# Side-chain recognition between a minibinder and a DUF2911 protein

The target was a DUF2911 family protein from Bacteroidota.

Target sequence: MRLLSSLIALLILFNNTAIAQHQHQSGDGYADSVNRGLIAKDTMKSSPKRVAMETIGNTHIHIEYGSPGVKGRMIWGGLVAYDQVWATGAHNATTVDFSTQVTIGGKKIPKGKYALFTIPGRDEWTLIINTKSQQHLADEYNQAEDMVRVKVKPVKTNKITQRLTYRVEKIDKEAAITIEWEYLKLVLPVKVS

Starting binder sequence: MTQEEREELYDLVDDVFLMQKAYGGSAEEQMKKLPLSAEQREKLRAMIEEVLRYREERRRRRR

In silico complex, binder last:
């Protein structure tokens, strides 16, 4: 009984910690402070799991990702190669969950959880919604499982974004998923209506 | 080692394998491109070897 109770308490604490991290997003405050320049030097040595989410109209969009830092590295064409599929995040594939059907790149995407991959380009990126959401990075990526590919031109930013950051933004009555890291911003329109 | 050190090394292992997949070469060659101290490099090398051993063991089990 005591051993079983101890294991149950440990599992409950572990589950509560995971729930708290999801609800409180344990890396978000630090990453935001670094990205805004409120913390001058990014000293976090890991890539924390972060969540970006918003409800627009009747659609809830929920994104989970690992948030790496620049940490003095050459990112584009260095750590992250051009012209190859990238998980666009650390560790596990970035997931995006749509609570209703949405339209991305003119294609209807049923409600559900997907992986978001990208193919970095020097001038143009390809953003990918793919059905195989549970994998490490993009290790099991298969193009046959793509739901849609959208070509986007990255926007250059004036200030560095040290920690890779997803946001779900409301634009009029629709949504956009934005991704910022280093000096680049990607915008993926998501039609929720 | 501490949990923080383990998480840091886990990040670095992923970076090395990501670069190796993209650019080729050995894990050691890609590791040398990272801005690491000598101490970090030794710890990373040890973890890379451990991960490679684990992956080889899994591969043999599936055969």

Every verdict on binding came from a predicted interface score, and the structures too were computed rather than measured.

## The aspartates of helix 1

Round 1 tested D15F in the binder's first helix. D15 had formed a salt bridge with target R73 and rested against target L79. The mutation was strongly disfavored by the calculation, and the starting design remained the running best. The variant could not be placed on the target with confidence. Phenylalanine might suit a leucine neighbour, but it cannot supply a negative charge for arginine, and that loss was a likely cause.

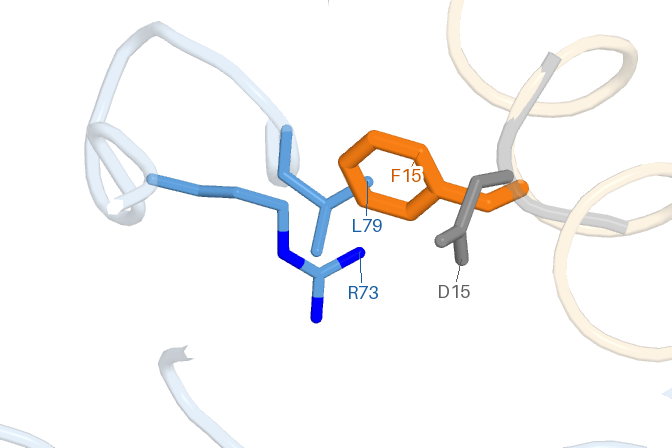
D15F laid onto the earlier pose, with the old side chain in gray, the new one in orange, and target R73 and L79 in blue. Only one of the repeated predictions is pictured each time, with dashes for its possible hydrogen bonds; the text follows the consensus of the predictions, so the two can differ.

Round 2 combined E4D and D11G in the same helix. E4 had no lasting partner, whereas D11 lay against target S46 and S47 and hydrogen-bonded to the S47 backbone and the side chains of S47 and H91. Computed binding went down sharply, and the pair was dropped. No reliable complex emerged. D11G was the likelier culprit, since glycine removes the whole side chain and tends to loosen a helix, but the two mutations were not tested separately.

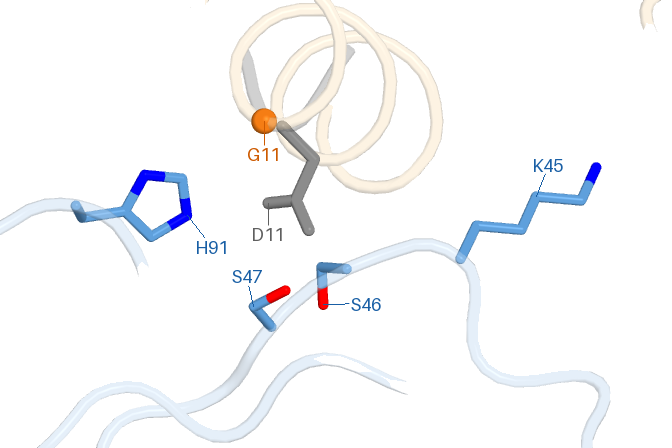
D11G overlaid on the earlier pose, beside target K45, S46, S47 and H91.

Round 3 introduced D14T, a helical turn beyond D11. The aspartate had hydrogen-bonded to target H91 and H136 while touching H91 and L137. The variant was far inferior by the score and was set aside. Its position on the target was uncertain. Threonine is uncharged and branches close to the backbone, so it probably could not span the histidines as a carboxylate did.

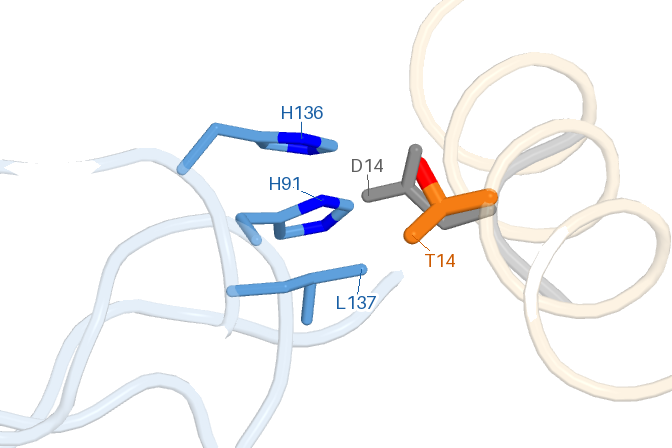
D14T overlaid on the earlier pose, with target H91, H136 and L137.

## Position 18 and the length of helix 1

Round 4 made the mutation L18F, at a binder leucine that had leaned on target L79. This was predicted to be very harmful, and leucine stayed. The model gave no dependable arrangement of the two chains. The rigid, wholly nonpolar ring may have fitted poorly in this setting, though there were no contacts to confirm it.

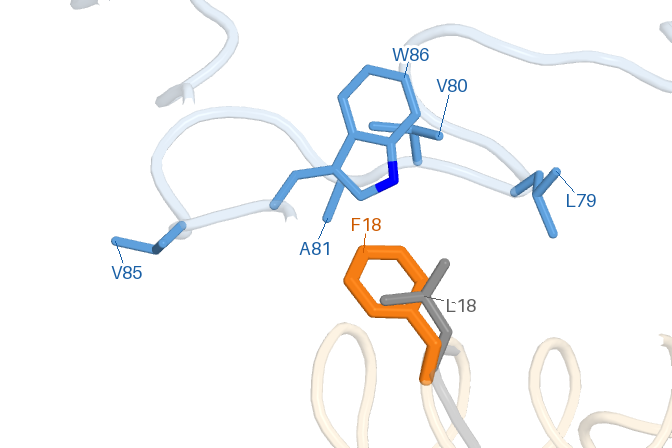
L18F overlaid on the earlier pose, among target L79, V80, A81, V85 and W86.

Round 5 replaced the same leucine, the neighbour of target L79, through L18Q. The variant was expected to be a stronger binder and became the running best. The binder shifted, and Q18 now lay against target L137. Elsewhere, binder E4 reached target K45, while binder Y10 left target H91. A flexible, polar side chain may have allowed a better seating of the helix, so the gain need not have come from position 18's own contact.

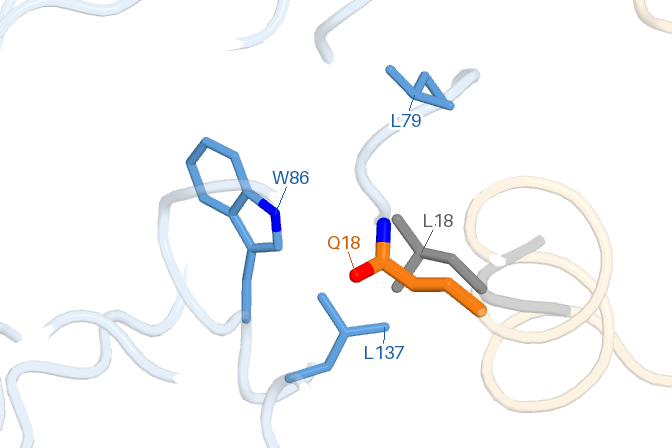
L18Q with target L79, W86 and L137.

Round 6 paired E8M with A22G, toward opposite ends of helix 1. E8 had rested on target K45, and A22 had only grazed target A81 and Q84. The calculation heavily disfavored the pair, which was not kept. No trustworthy binding mode was found. Removing an acid beside a lysine and putting glycine into a helix were both plausible costs, and their shares could not be separated.

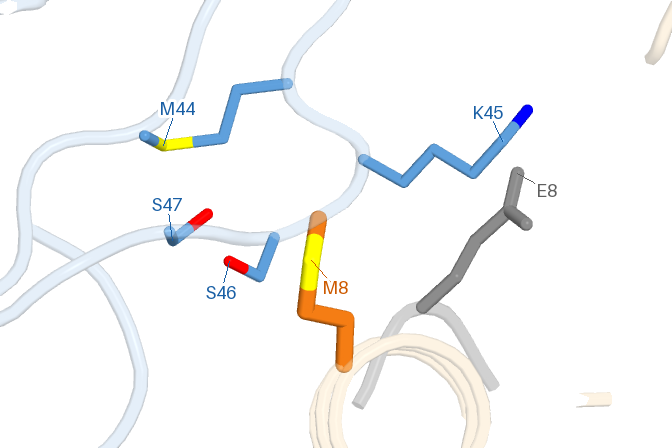
E8M overlaid on the earlier pose, near target M44, K45, S46 and S47.

Round 7 brought E7N and D15Y together. Binder E7 had brushed target S46, and D15 still paired with target R73 beside L79. Computed binding fell steeply, leaving the running best unchanged. The variant had no well-defined placement. The result resembled round 1, where another aromatic ring displaced the salt bridge, although E7N could also have contributed.

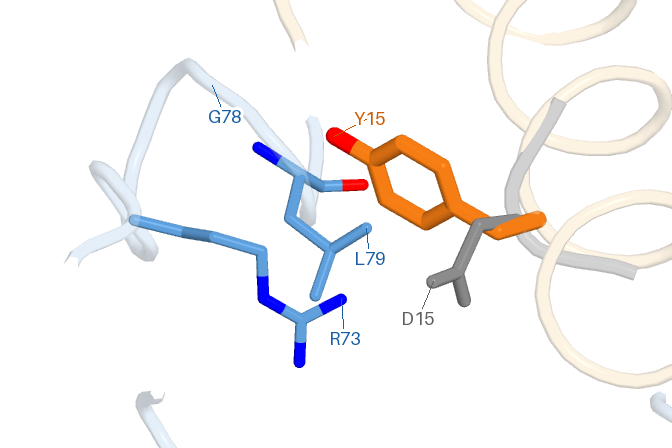
D15Y overlaid on the earlier pose, with target R73, G78 and L79.

Round 8 tried D15E, adding a methylene to the acid that met target R73 and L79. The variant was expected to be a much weaker binder and was discarded. Again the complex could not be modelled with confidence. Because the charge was preserved, the result suggested that this site also depended on aspartate's short reach. Even a conservative substitution can move a carboxylate out of position.

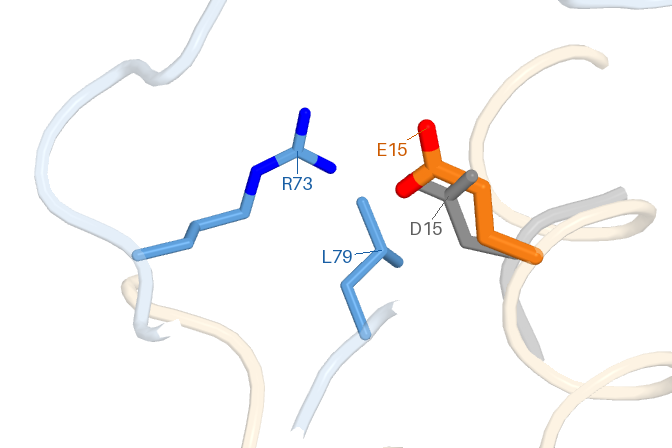
D15E overlaid on the earlier pose, beside target R73 and L79.

Round 9 tested Y23H at the end of helix 1. The tyrosine had hydrogen-bonded to the backbone of target G77 and G78 and lain against G78 and A81. Histidine was far inferior by the score and was not retained. No convincing pose was obtained. Glycines leave a loop's backbone accessible, but histidine's polar atoms, held in a compact ring, may have been at the wrong distance or angle to use it.

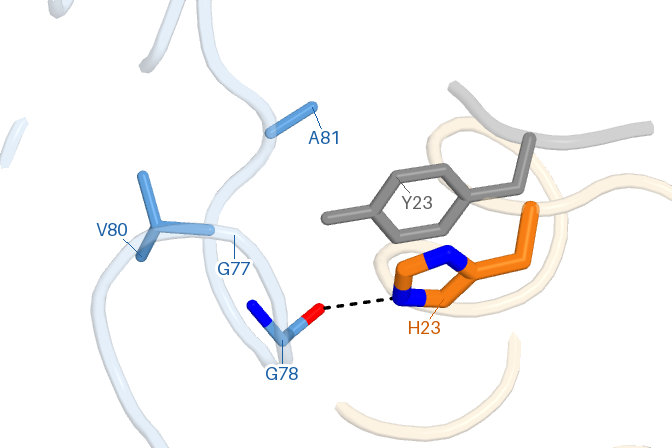
Y23H with target G77, G78, V80 and A81.

## Helix 3 alongside helix 1

Round 10 placed V51Y in the binder's third helix, where valine had made no persistent contact with the target. The mutation was predicted to be helpful and joined L18Q in the running best. Y51 itself only skimmed target I8, but the pose moved. Binder E7 settled on target S46, binder D14 on target H91, and Q18 hydrogen-bonded to the backbone of target L79, while binder D11 lost its packing against H91. The tyrosine's faint contact hardly explained the gain, which may have come through this resettling of helix 1.

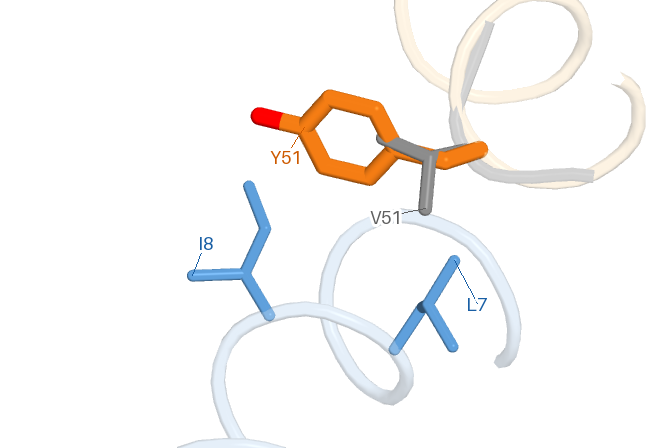
V51Y near target L7 and I8, with the old binder laid onto the new pose.

Round 11 combined Q18Y with Y54I. Q18 had bonded to the backbone of target L79, and Y54, in helix 3, had no regular partner. Computed binding was about the same, so neither mutation was carried forward. In a shifted pose, Y18 lay against target V80 and W86 and hydrogen-bonded to the A81 backbone, while I54 remained unengaged. Binder Q3 and D11 gained packing with target I19 and H91, respectively. The new contacts thus brought no net advantage. They also argued against bulk alone as the explanation for round 4: tyrosine's hydroxyl, or the altered sequence around it, may have made a ring acceptable.

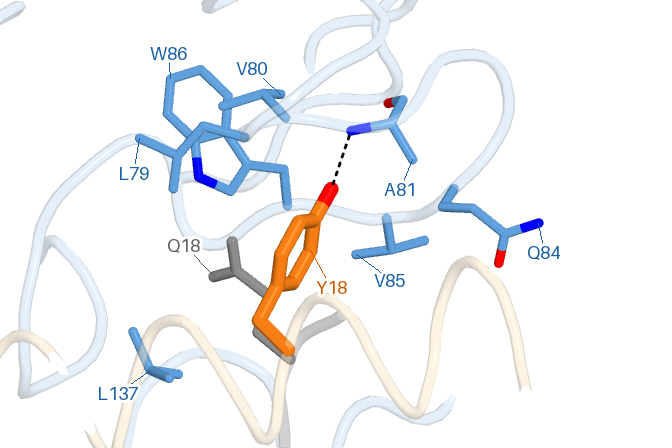
Q18Y among target L79, V80, A81, Q84, V85, W86 and L137.

Round 12 introduced E8W at the binder glutamate lying against target K45. The variant was inferior by the score and was left behind. The pose shifted, with W8 still resting on K45. Since the contact survived, the loss may have reflected the missing negative charge, which can attract a lysine even without a close salt bridge. That reading also fitted the methionine of round 6.

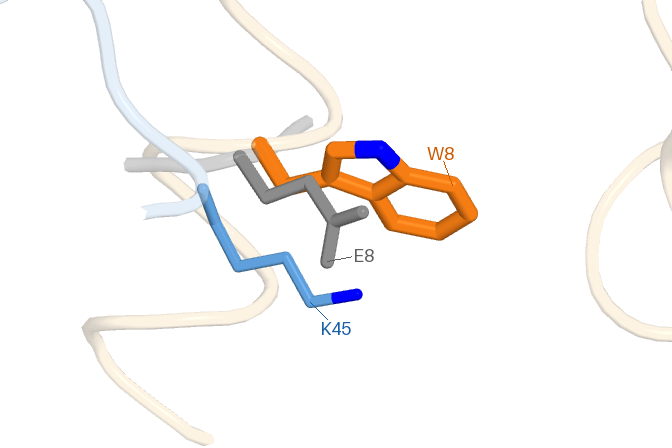
E8W beside target K45.

Round 13 tested D14Q, where the aspartate had hydrogen-bonded to target H91 and H136 and nestled against both and L137. The mutation was predicted to be severely harmful, and D14 was kept. The model could not settle on a reliable complex. Glutamine can form hydrogen bonds, but it is longer and neutral. Taken with D14T, this suggested a need for a short carboxylate that polarity alone did not meet.

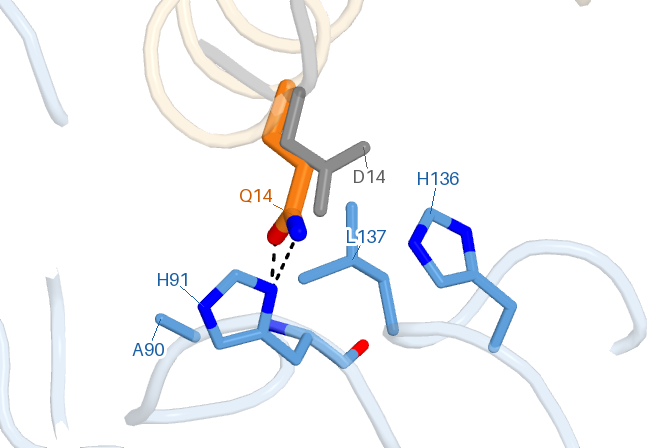
D14Q with target A90, H91, H136 and L137.

Round 14 made the mutation R53N at a helix 3 position with no sustained target contact. It was predicted to be harmless but brought no clear gain, and the running best stood. N53 likewise found no steady partner, which probably explained why a change in both size and charge mattered so little.

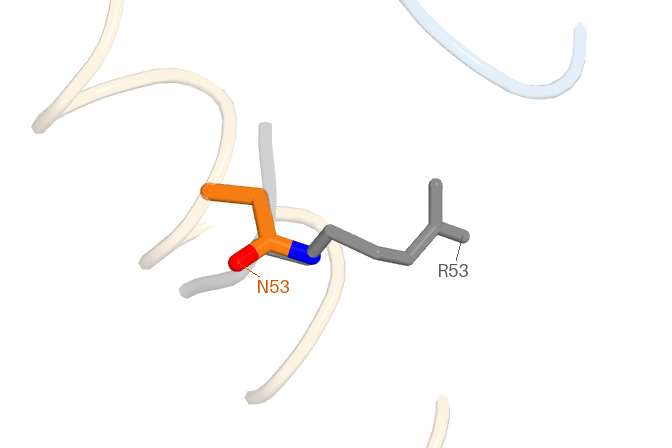
R53N, with no target residue near enough to be drawn.

## Facing target H91 and the G77–A81 loop

Round 15 joined Y10E and Y23Q in helix 1. By then Y10 lay against target L11, N15 and H91, while Y23 still bonded to the backbone of target G77 and G78 and touched G78 and A81. The pair was favored by the calculation, and both entered the running best.

E10 only brushed H91, whereas Q23 kept the packing and backbone hydrogen bond at G78. As the pose shifted, binder Q18 met target L79, binder A22 met target A81, and binder K21 gained a backbone hydrogen bond with target Q84. Binder E4 and E7 lost their packing on target K45 and S46, and binder D14 lost its hydrogen bond to H91. Flexible glutamine may have reached the loop in a way that histidine could not, letting this end of the helix sit closer. Neither mutation was tried alone, however, so the credit belonged to the pair.

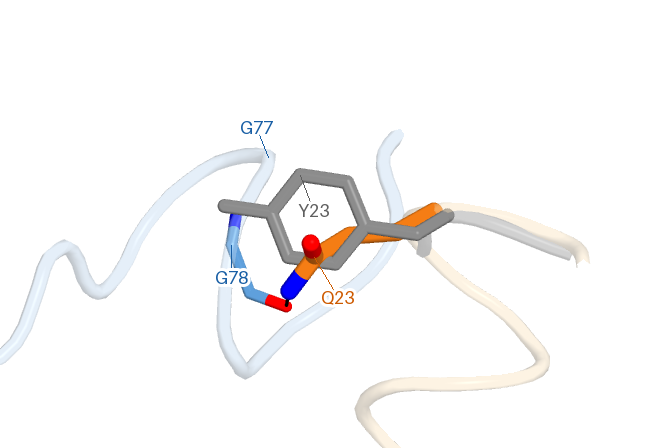
Y23Q beside target G77 and G78, with the old binder laid onto the new pose.

Round 16 applied Q18L, restoring the starting residue. Q18 at this point touched target L79 and hydrogen-bonded to target W86. Computed binding went up, and the variant became the running best. L18 kept the L79 contact without the hydrogen bond, binder D14 regained its bond to target H91, and binder R62 came against target E140. Leucine may have matched the nonpolar L79 better once the intervening mutations had reseated the helix. The opposite exchange had been favored in round 5, so the preference at this position evidently depended on the rest of the binder.

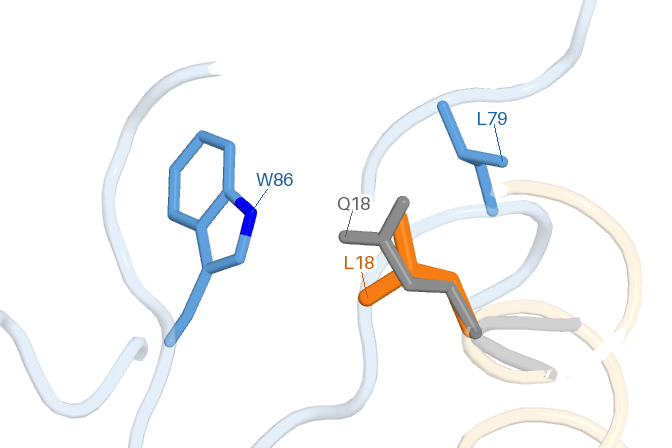
Q18L with target L79 and W86.

## The interface as a whole

The design from round 16 was the best overall. It carried Y10E, Y23Q and V51Y, was far superior to the start by the score, and had a confidently predicted interface.

Final binder sequence: MTQEEREELEDLVDDVFLMQKAQGGSAEEQMKKLPLSAEQREKLRAMIEEYLRYREERRRRRR

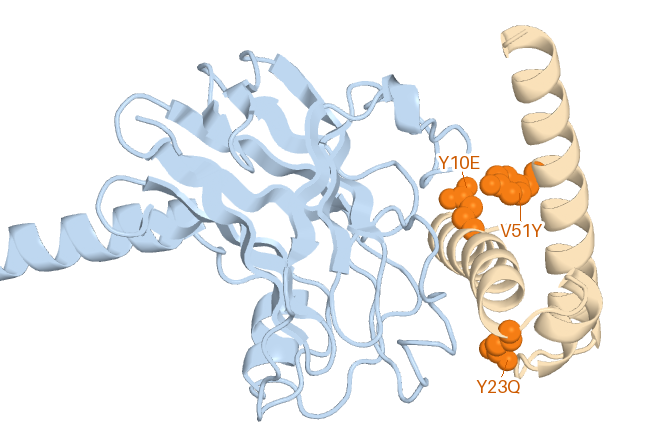
The whole final complex, with the target in pale blue, the binder in pale orange, and side chains that differ from the start as orange spheres.

Above all, the predictions favored keeping the aspartates of helix 1, each fitted to a target loop. Binder D11 engaged target S46, S47 and H91; D14 bridged target H91 and H136 beside L137; and D15 paired with target R73 beside L79. The evidence was firmest at positions 14 and 15, where single mutations, even to glutamate at 15, caused large computed losses. D11 was changed only as part of a pair. An acid was also preferred at binder position 8, next to target K45.

Farther along the helix, the favored design set nonpolar L18 and M19 against target L79 and the small A22 against target V80 and A81. Binder K21 made a backbone hydrogen bond with target Q84, and Q23, favored together with E10, bonded to the backbone of target G78. Helix 3 supplied another patch. Y51 now lay on target H136 and hydrogen-bonded to D139, R55 touched D139, and R58 and R62 formed salt bridges with target E140, although R58 also sat near the like charge of target K132. These arginines and M19 were never mutated, so their value was inferred from the model alone.

The calculations therefore favored short acids at the polar centre, nonpolar packing around target L79, a side chain able to reach the glycine loop's backbone, and tyrosine at binder position 51. They disfavored replacing the aspartates, tryptophan at 8, phenylalanine at 18, histidine at 23, and both pairs that put glycine into helix 1. At position 18 the preferred side chain changed as the design changed, making it a site to retest after mutations elsewhere.